The starting design is a 76-residue helical minibinder that lays its first helix across the strands and loops of its target, an AraC effector-binding domain-containing protein from Methanobacteriales. The target sequence may cover just one domain of that protein.

Target sequence: MIYLDIDDKIVPEEKLALITKIGPPEMIGVLIEDIAYWAGANKVKITGPPFAIYYSNPQSVPPEEFKYDVGFPIEGEVSGTDKIMIVTIPEHRVVYAMHKGPYSTISQVYDSMVEFVLANNYDVIGSPKEIYINNPEEVPASELLTEIQFPVIKM

Starting binder: LRRPPSADPDDDVLYAFAYMGELFKIAMAQGREWPLELAKAIVEMYEYLKANGIDRKKVESFADTVEEVVEYIKAQ

Computed backbone of the complex, before any changes:
């Protein structure tokens, strides 16, 4: 079941812990666990669900060249590691939608979001972000919730 | 809580500029490519914000980043 209620909102400034990966996206779950372990070991507060930011279309590049970030929003003063970059992302506007269902059906939401930004005179100013609201190990695929965000400026 | 849309379009330009400037810095630190048209947009937004005196202190804090963006554009 797909939920396609598309809107825009202002995302507040956030501090993020990110790992950049070049390679198959199947590694995302492992990277999420690596960041969570680091946060626990360093008493870093995680303030929201994990996410991925996709810089490559998986249909346009071979899996070993696919580029993405995986991360968590965090709070507190902390230095990263060689792998974990700490960045602060300023307040910005997104067009967003909530997807309910298997990850294999997310592309339909992207198509609807592209139509929405074109029809409403938004310009997309960055890479899409997927926020993984619940854990695939805890719910069936039909109950997975993913928020998809396009960073935009409204013209 | 949903924040209402800005009534001032210059705030949206400032938000986009700061966002894209930070993402450019991150991309360069990661050794990633940056889309040429988005790089040009950063410079255009910077020049607009400066010409109109919008949040001068915050805009000027990105001056070194904008210089890097200009050099990136020239290298393309």
């Amino acid at each position: 079941m797909i939920y396609l209620d598309i809107d825009d909102k202002i995302v507040p400034e956030e501090k993020l812990a990110l790992i950049t990966k070049i390679g198959p996206p199947e590694m995302i779950g492992v990277l999420i666990e690596d960041i969570a372990y680091w946060a626990g070991a360093n008493k870093v507060k995680i303030t929201g669900p994990p996410f991925a930011i996709y810089y490559s279309n998986p249909q346009s590049v071979p899996p070993e060249e696919f580029k993405y970030d995986v991360g968590f929003p965090i709070e507190g003063e902390v230095s990263g590691t060689d792998k974990i970059m700490i960045v602060t992302i300023p307040e910005h506007r997104v067009v967003y939608a909530m997807h309910k269902g298997p990850y294999s059906t997310i592309s339909q939401v992207y198509d609807s979001m592209v139509e929405f930004v074109l029809a409403n005179n938004y310009d997309v100013i960055g890479s899409p972000k997927e926020i993984y609201i619940n854990n695939p190990e805890e719910v069936p695929a039909s109950e997975l919730l993913t928020e998809i965000q396009f960073p935009v400026i409204k013209m | 809580l949903r924040r209402p849309p800005s009534a001032d379009p210059d705030d949206d330009v400032l938000y986009a500029f700061a966002y894209m400037g930070e993402l450019f810095k991150i991309a360069m630190a990661q050794g990633r490519e940056w889309p040429l048209e988005l790089a040009k947009a950063i410079v255009e937004m910077y020049e607009y914000l400066k010409a109109n005196g919008i949040d001068r202190k915050k805009v000027e804090s990105f001056a070194d980043t904008v210089e890097e963006v200009v050099e990136y554009i020239k290298a393309q």

At the center of the interface, binder Tyr19 nestles among target Ile89, His92, Ile125 and Pro151. Around it, binder Val13 and Ala16 meet target Ile153, binder Ala18 and Glu22 flank target Pro90, and binder Ile26 rests on target Val87. Polar contacts lie toward both ends of the helix, and Leu38 reaches in from the binder's second helix to touch target Ile125. All structures and binding effects described here are computed, and none is measured in a laboratory.

Trial 1 makes the change R2E, which is predicted to weaken binding. Binder Arg2, in the N-terminal loop, has no stable partner on the target, yet with glutamate there the binder cannot be placed reliably. The charge reversal may matter, but no lost contact explains the result.

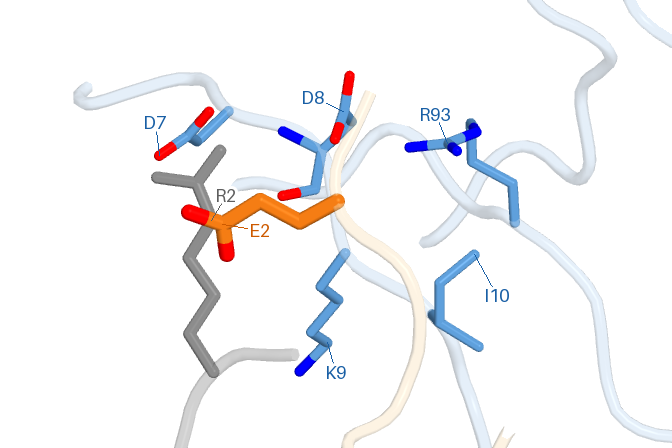
R2E is overlaid on the earlier pose near target Asp7, Asp8, Lys9 and Arg93, with the old side chain in gray, the new one in orange and target residues in blue. The close-ups each come from a single predicted structure, whose polar contacts are dashed; the discussion ignores those that don't recur across predictions.

With M20F in trial 2, the modelled interface deteriorates. Met20 in the binder's first helix lies against target Ile125, and the phenylalanine variant has no well-defined binding position. A rigid ring may fit poorly where a flexible chain can adapt.

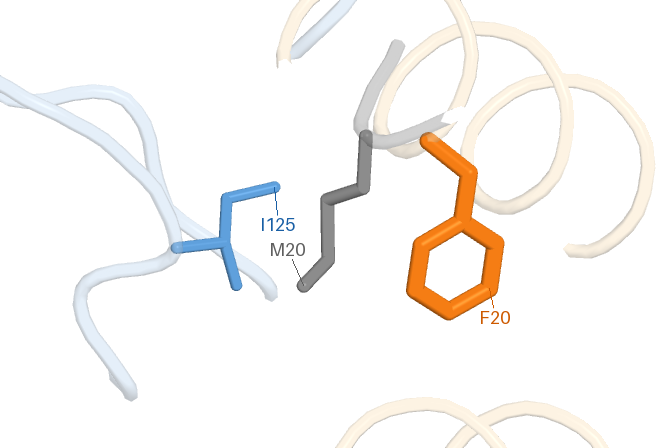
M20F is overlaid on the earlier pose beside target Ile125.

Trial 3, D12E, is predicted to strengthen binding greatly. Asp12, early in the binder's first helix, forms a salt bridge with target Arg93. Glutamate keeps that bridge, adds contact with target Ile153 and hydrogen-bonds to the backbone of target Lys154. Its extra methylene probably lets the same charge reach more partners. This variant becomes the working design.

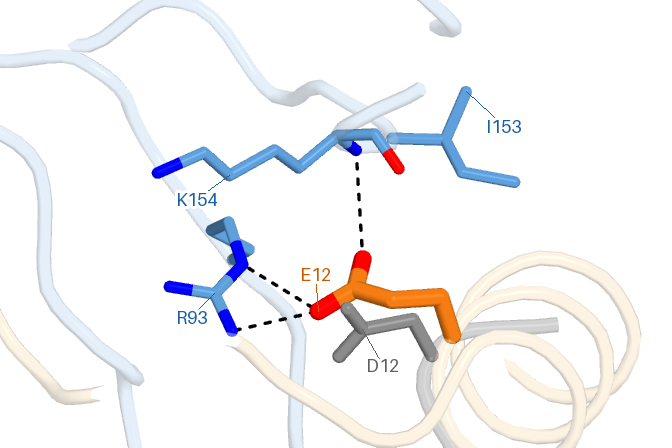
D12E is shown with target Arg93, Ile153 and Lys154.

In trial 4 the change is Y15R, and the modelled interface improves. Binder Tyr15 touches and hydrogen-bonds to target Glu91. Arginine forms a salt bridge with that residue and also lies along target Ile10 and His92, while binder Glu12 settles against target Arg93 and Lys154. These gains appear to outweigh placing a positive charge near target Arg93. Y15R joins D12E in the working design.

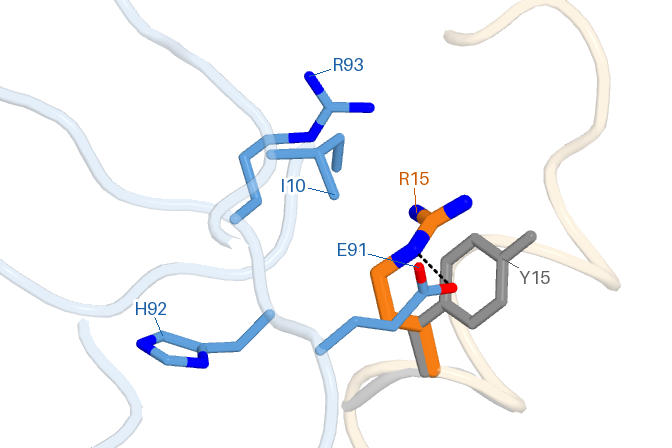
Y15R is shown among target Ile10, Glu91, His92 and Arg93.

D8Y, in trial 5, underperforms in silico by a wide margin. Binder Asp8 sits in the N-terminal loop without a lasting target contact, and with tyrosine the binder's placement becomes uncertain. The contacts offer no reason for this.

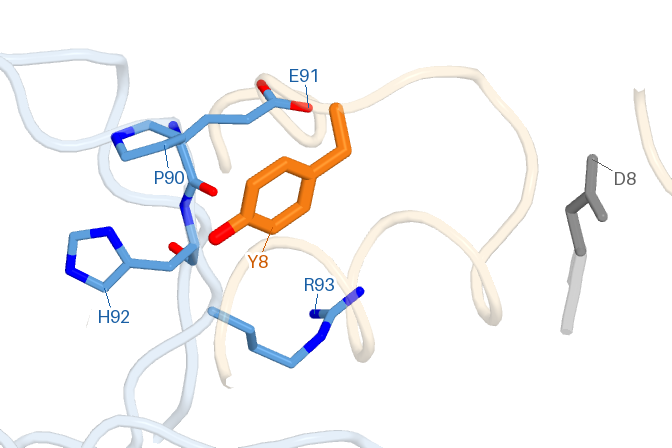
D8Y is overlaid on the earlier pose near target Pro90, Glu91, His92 and Arg93.

Trial 6 applies the reversal E12D, which is predicted to destabilize the complex severely. Binder Glu12 engages target Arg93, Ile153 and Lys154, whereas the aspartate variant finds no dependable pose. As in trial 3, side-chain length seems to matter even when the charge is the same.

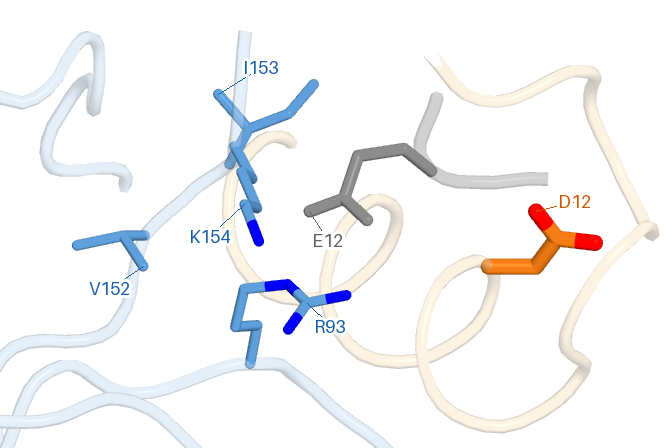
E12D is overlaid on the earlier pose with target Arg93, Ile153 and Lys154.

Trial 7 combines M20L/A29E/L38Y/E44D, and the modelled interface deteriorates sharply. Binder Leu20 and Tyr38 both retain contact with target Ile125, and the tyrosine also touches target Gly126 and hydrogen-bonds to its backbone. Binder position 29 still only grazes target Met85, and position 44 still has no regular partner. The contacts do not explain the loss, and no single change can be blamed.

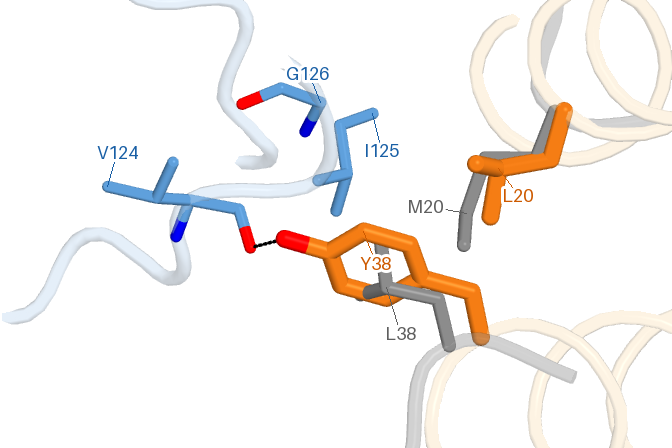
L38Y and M20L are shown beside target Val124, Ile125 and Gly126.

R32K, in trial 8, is predicted to weaken binding greatly. Arg32, in the loop after the binder's first helix, leans on target Tyr55, and lysine does not hold that contact. The pose shifts, and binder Gln30 loses its hydrogen bonds to target Thr20 and Asp69. Arginine's flat guanidinium group may suit the aromatic ring and steady this end of the helix in a way that charge alone cannot.

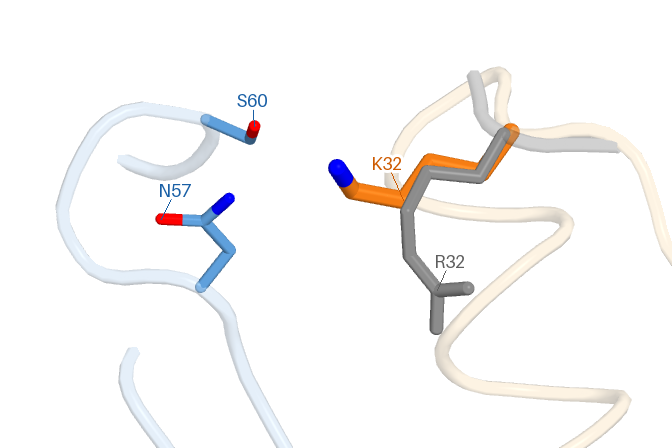
R32K is shown near target Asn57 and Ser60, with the old binder overlaid on the new pose.

In trial 9, E12P/E22Q/A29I/L38K heavily underperforms in silico. The variant has no reliable placement. Proline removes the carboxylate that pairs with target Arg93, and lysine puts a charge where binder Leu38 meets the hydrophobic target Ile125. Either could hurt, but their effects cannot be separated from those of E22Q beside target Pro90 and A29I near target Met85.

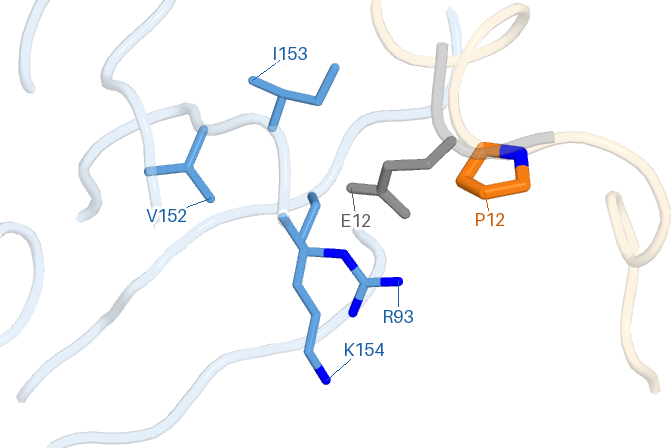
E12P is overlaid on the earlier pose with target Arg93, Ile153 and Lys154.

Trial 10 introduces Q30R, which is predicted to destabilize the complex markedly. Binder Gln30 hydrogen-bonds to target Thr20 and Asp69 and touches target Met85. Arginine keeps all these partners, now with a salt bridge to Asp69, while binder Arg32 gains a hydrogen bond to target Tyr55 and its own bridge to Asp69. Binder Glu12 loses its packing against target Arg93, but the contacts hardly account for so large a decline.

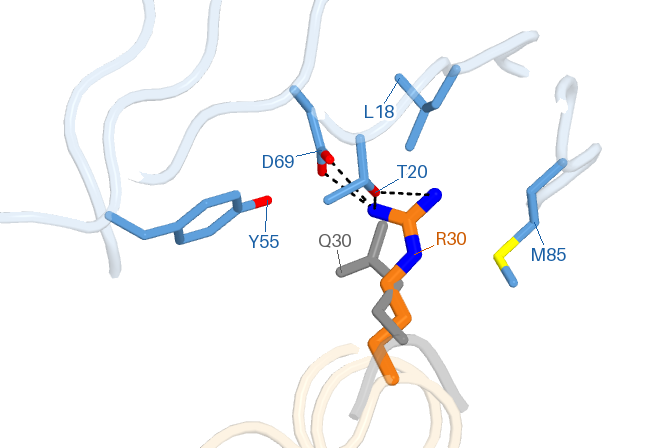
Q30R is shown with target Thr20, Tyr55, Asp69 and Met85.

With A16S/Y19F/E22D/Q30M in trial 11, the modelled interface deteriorates badly. No clear pose remains. The binder gains a polar group against target Ile153, loses the hydroxyl of its central tyrosine, has a shorter side chain at target Pro90, and gives up the amide that bonds to target Thr20 and Asp69. Any of these may contribute.

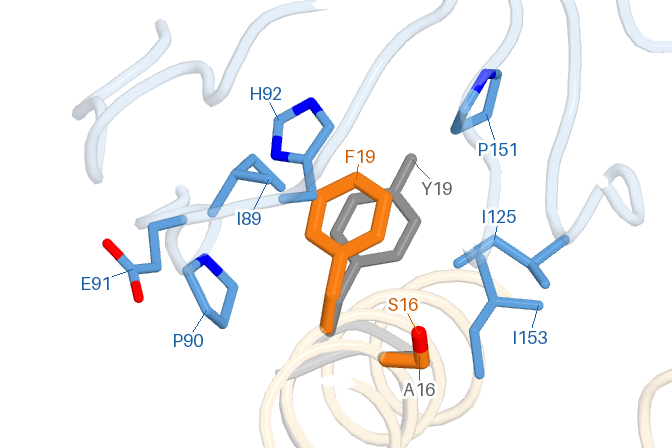
Y19F and A16S are overlaid on the earlier pose among target Ile89, His92, Ile125, Pro151 and Ile153.

Trial 12 combines D8Y/L23Q/W34F/F62Y and is predicted to stabilize the complex. Where binder Asp8 has no partner, Tyr8 hydrogen-bonds to target Asp123 and lies against target Ile153, Lys154 and Met155. The binder's N-terminus also engages: Leu1 touches target Asp123, and Arg2 meets target Leu118 and bonds to the backbone of target Tyr122. Binder Gln23 only brushes target Ile89, which the leucine contacts more fully, binder Phe34 stays off the target, and binder Tyr62 skims target Pro90.

The docked loop plausibly extends the interface. However, D8Y alone greatly underperforms in silico in trial 5, so the gain belongs to the combination. All four changes enter the working design.

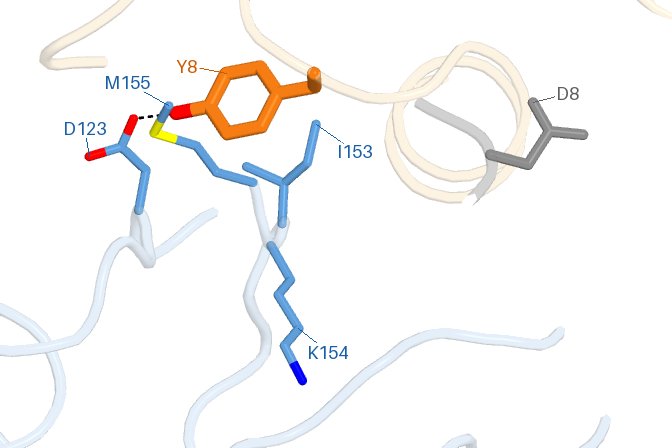
D8Y is shown with target Asp123, Ile153, Lys154 and Met155, with the old binder overlaid on the new pose.

G21A, in trial 13, leaves predicted binding about the same. Neither residue at this position in the binder's first helix holds a target contact. A hydrogen bond from binder Arg3 to target Asn121 disappears at no evident cost, and the working design keeps Gly21.

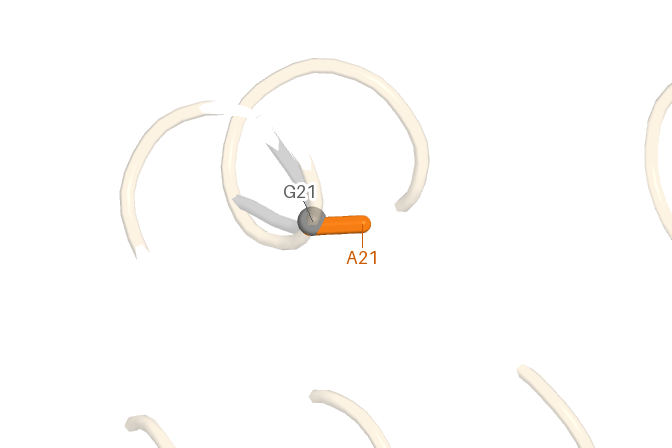
G21A is shown with no target residue close enough to draw.

Trial 14, E12W, is predicted to weaken binding drastically. Tryptophan cannot reproduce the salt bridge from binder Glu12 to target Arg93 or accept a hydrogen bond from the backbone of target Lys154, and the binder's position becomes uncertain. A large hydrophobic surface appears to be no substitute for those polar links.

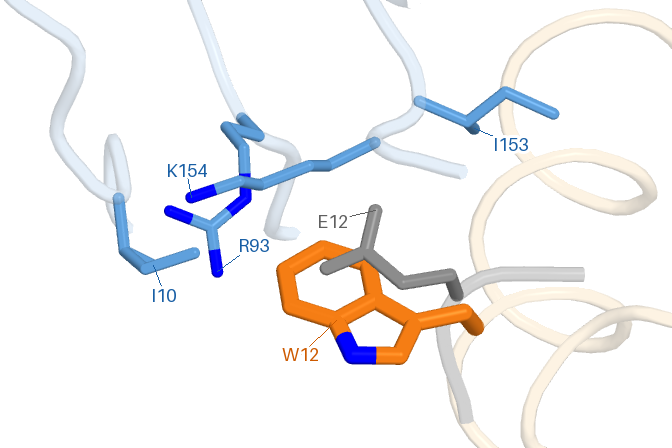
E12W is shown near target Ile10, Arg93, Ile153 and Lys154.

In trial 15, M20Y strongly underperforms in silico. Tyrosine still touches target Ile125, but binder Leu38 loses its contact there, and binder Leu1 and Arg2 lose their packing against target Asp123 and Leu118, respectively. Together with trial 2, this suggests that an aromatic ring at position 20 crowds its surroundings.

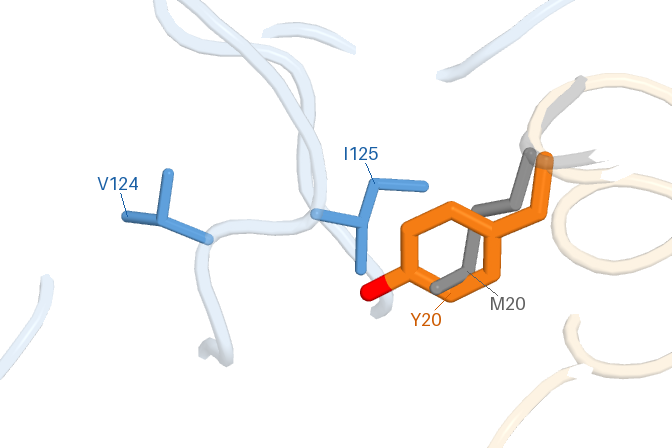
M20Y is shown beside target Val124 and Ile125.

Trial 16 brings R15M/A16L/Q30Y/R32L, which is predicted to destabilize the complex greatly. Binder Met15 keeps arginine's packing but not its salt bridge to target Glu91, and binder Leu16 reaches target Ile125 as well as Ile153. Binder Tyr30 trades the hydrogen bonds to target Thr20 and Asp69 for one to the backbone of target Ile86. Binder Leu32 leaves target Tyr55 and only grazes Met85, and the binder's N-terminus loosens. Lost polar anchors are a plausible cause, though no change is isolated.

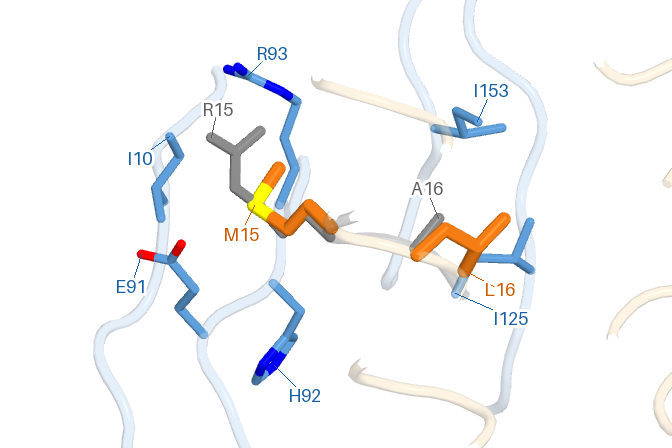
R15M and A16L are shown with target Ile10, Glu91, His92, Ile125 and Ile153.

With R2L/E12L/E22I/I26K in trial 17, the modelled interface deteriorates steeply. The binder cannot be placed with confidence. The changes remove the charges that pair with target Asp123 and Arg93, put a branched side chain beside target Pro90, and bring lysine to the hydrophobic target Val87. Earlier trials make the loss of binder Glu12 a likely contributor, but its share is unknown.

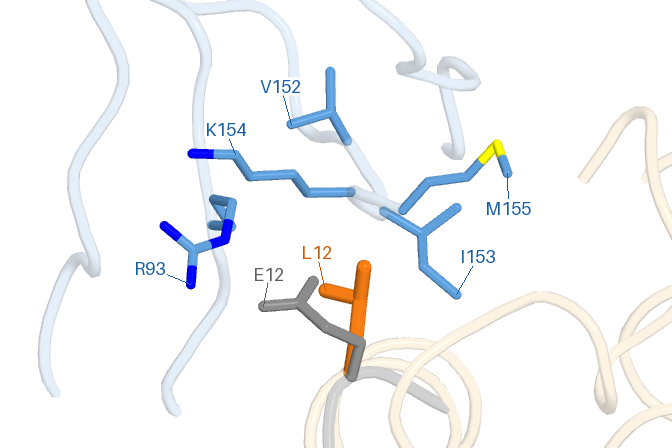
E12L is overlaid on the earlier pose with target Arg93, Ile153, Lys154 and Met155.

Trial 18 makes M20L alone, and the variant roughly matches the working design in silico. Leucine contacts target Ile125 as methionine does, although binder Arg2 slips off target Leu118. An aliphatic chain of similar size seems acceptable here, which hints that the loss in trial 7, on an earlier background, involves the other changes. The working design keeps Met20.

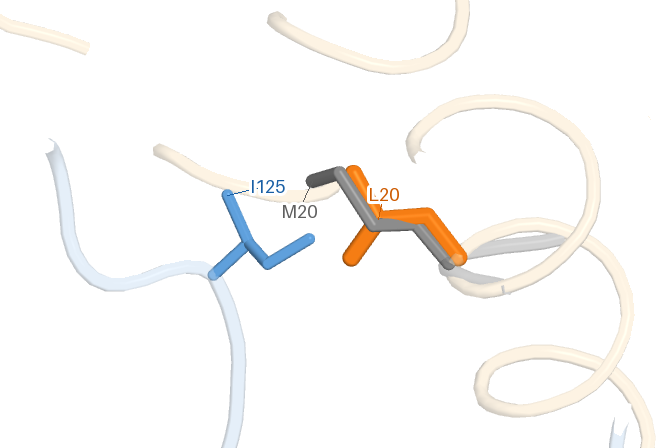
M20L is shown beside target Ile125.

The best design overall is that of trial 12, which carries D8Y/D12E/Y15R/L23Q/W34F/F62Y. It far outperforms the start in silico, and its interface is predicted with confidence.

Final binder: LRRPPSAYPDDEVLRAFAYMGEQFKIAMAQGREFPLELAKAIVEMYEYLKANGIDRKKVESYADTVEEVVEYIKAQ

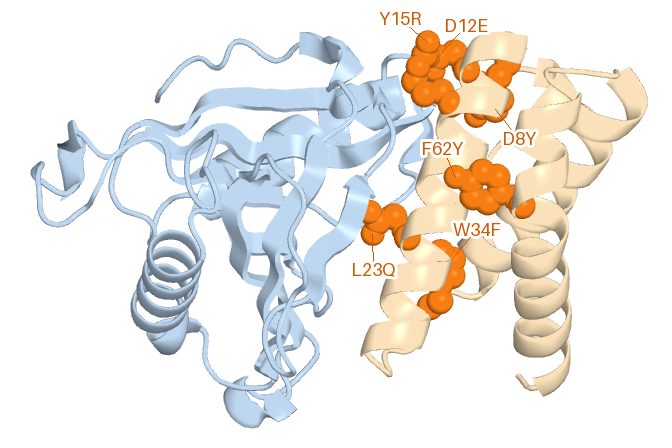
The whole final complex is shown with the target in pale blue, the binder in pale orange and the side chains that differ from the start as orange spheres.

For this target, the predictions favor a helix with a largely hydrophobic middle and polar anchors at both ends. The clearest preference is for glutamate at binder position 12, long enough to reach both target Arg93 and the backbone of target Lys154. Arginine is favored at position 15, opposite target Glu91. At the other end, the preferred residues are glutamine at 30, for target Thr20 and Asp69, and arginine at 32, for target Tyr55.

Between the anchors, binder Ala16, Ala18, Tyr19, Glu22, Ile26 and Leu38 cover the target's nonpolar patch, although none is tested by a single change. Position 20 accepts methionine or leucine against target Ile125. Binder Tyr8 and the N-terminal arginines extend the interface to target Asp123 and Met155, a gain seen only when D8Y comes with L23Q/W34F/F62Y.

The predictions argue against shortening or replacing binder Glu12, placing an aromatic ring at 20, arginine at 30 or lysine at 32, and reversing the charge at 2. They also caution against judging a change by its added contacts, since variants with new hydrogen bonds or salt bridges can still fall far behind in silico.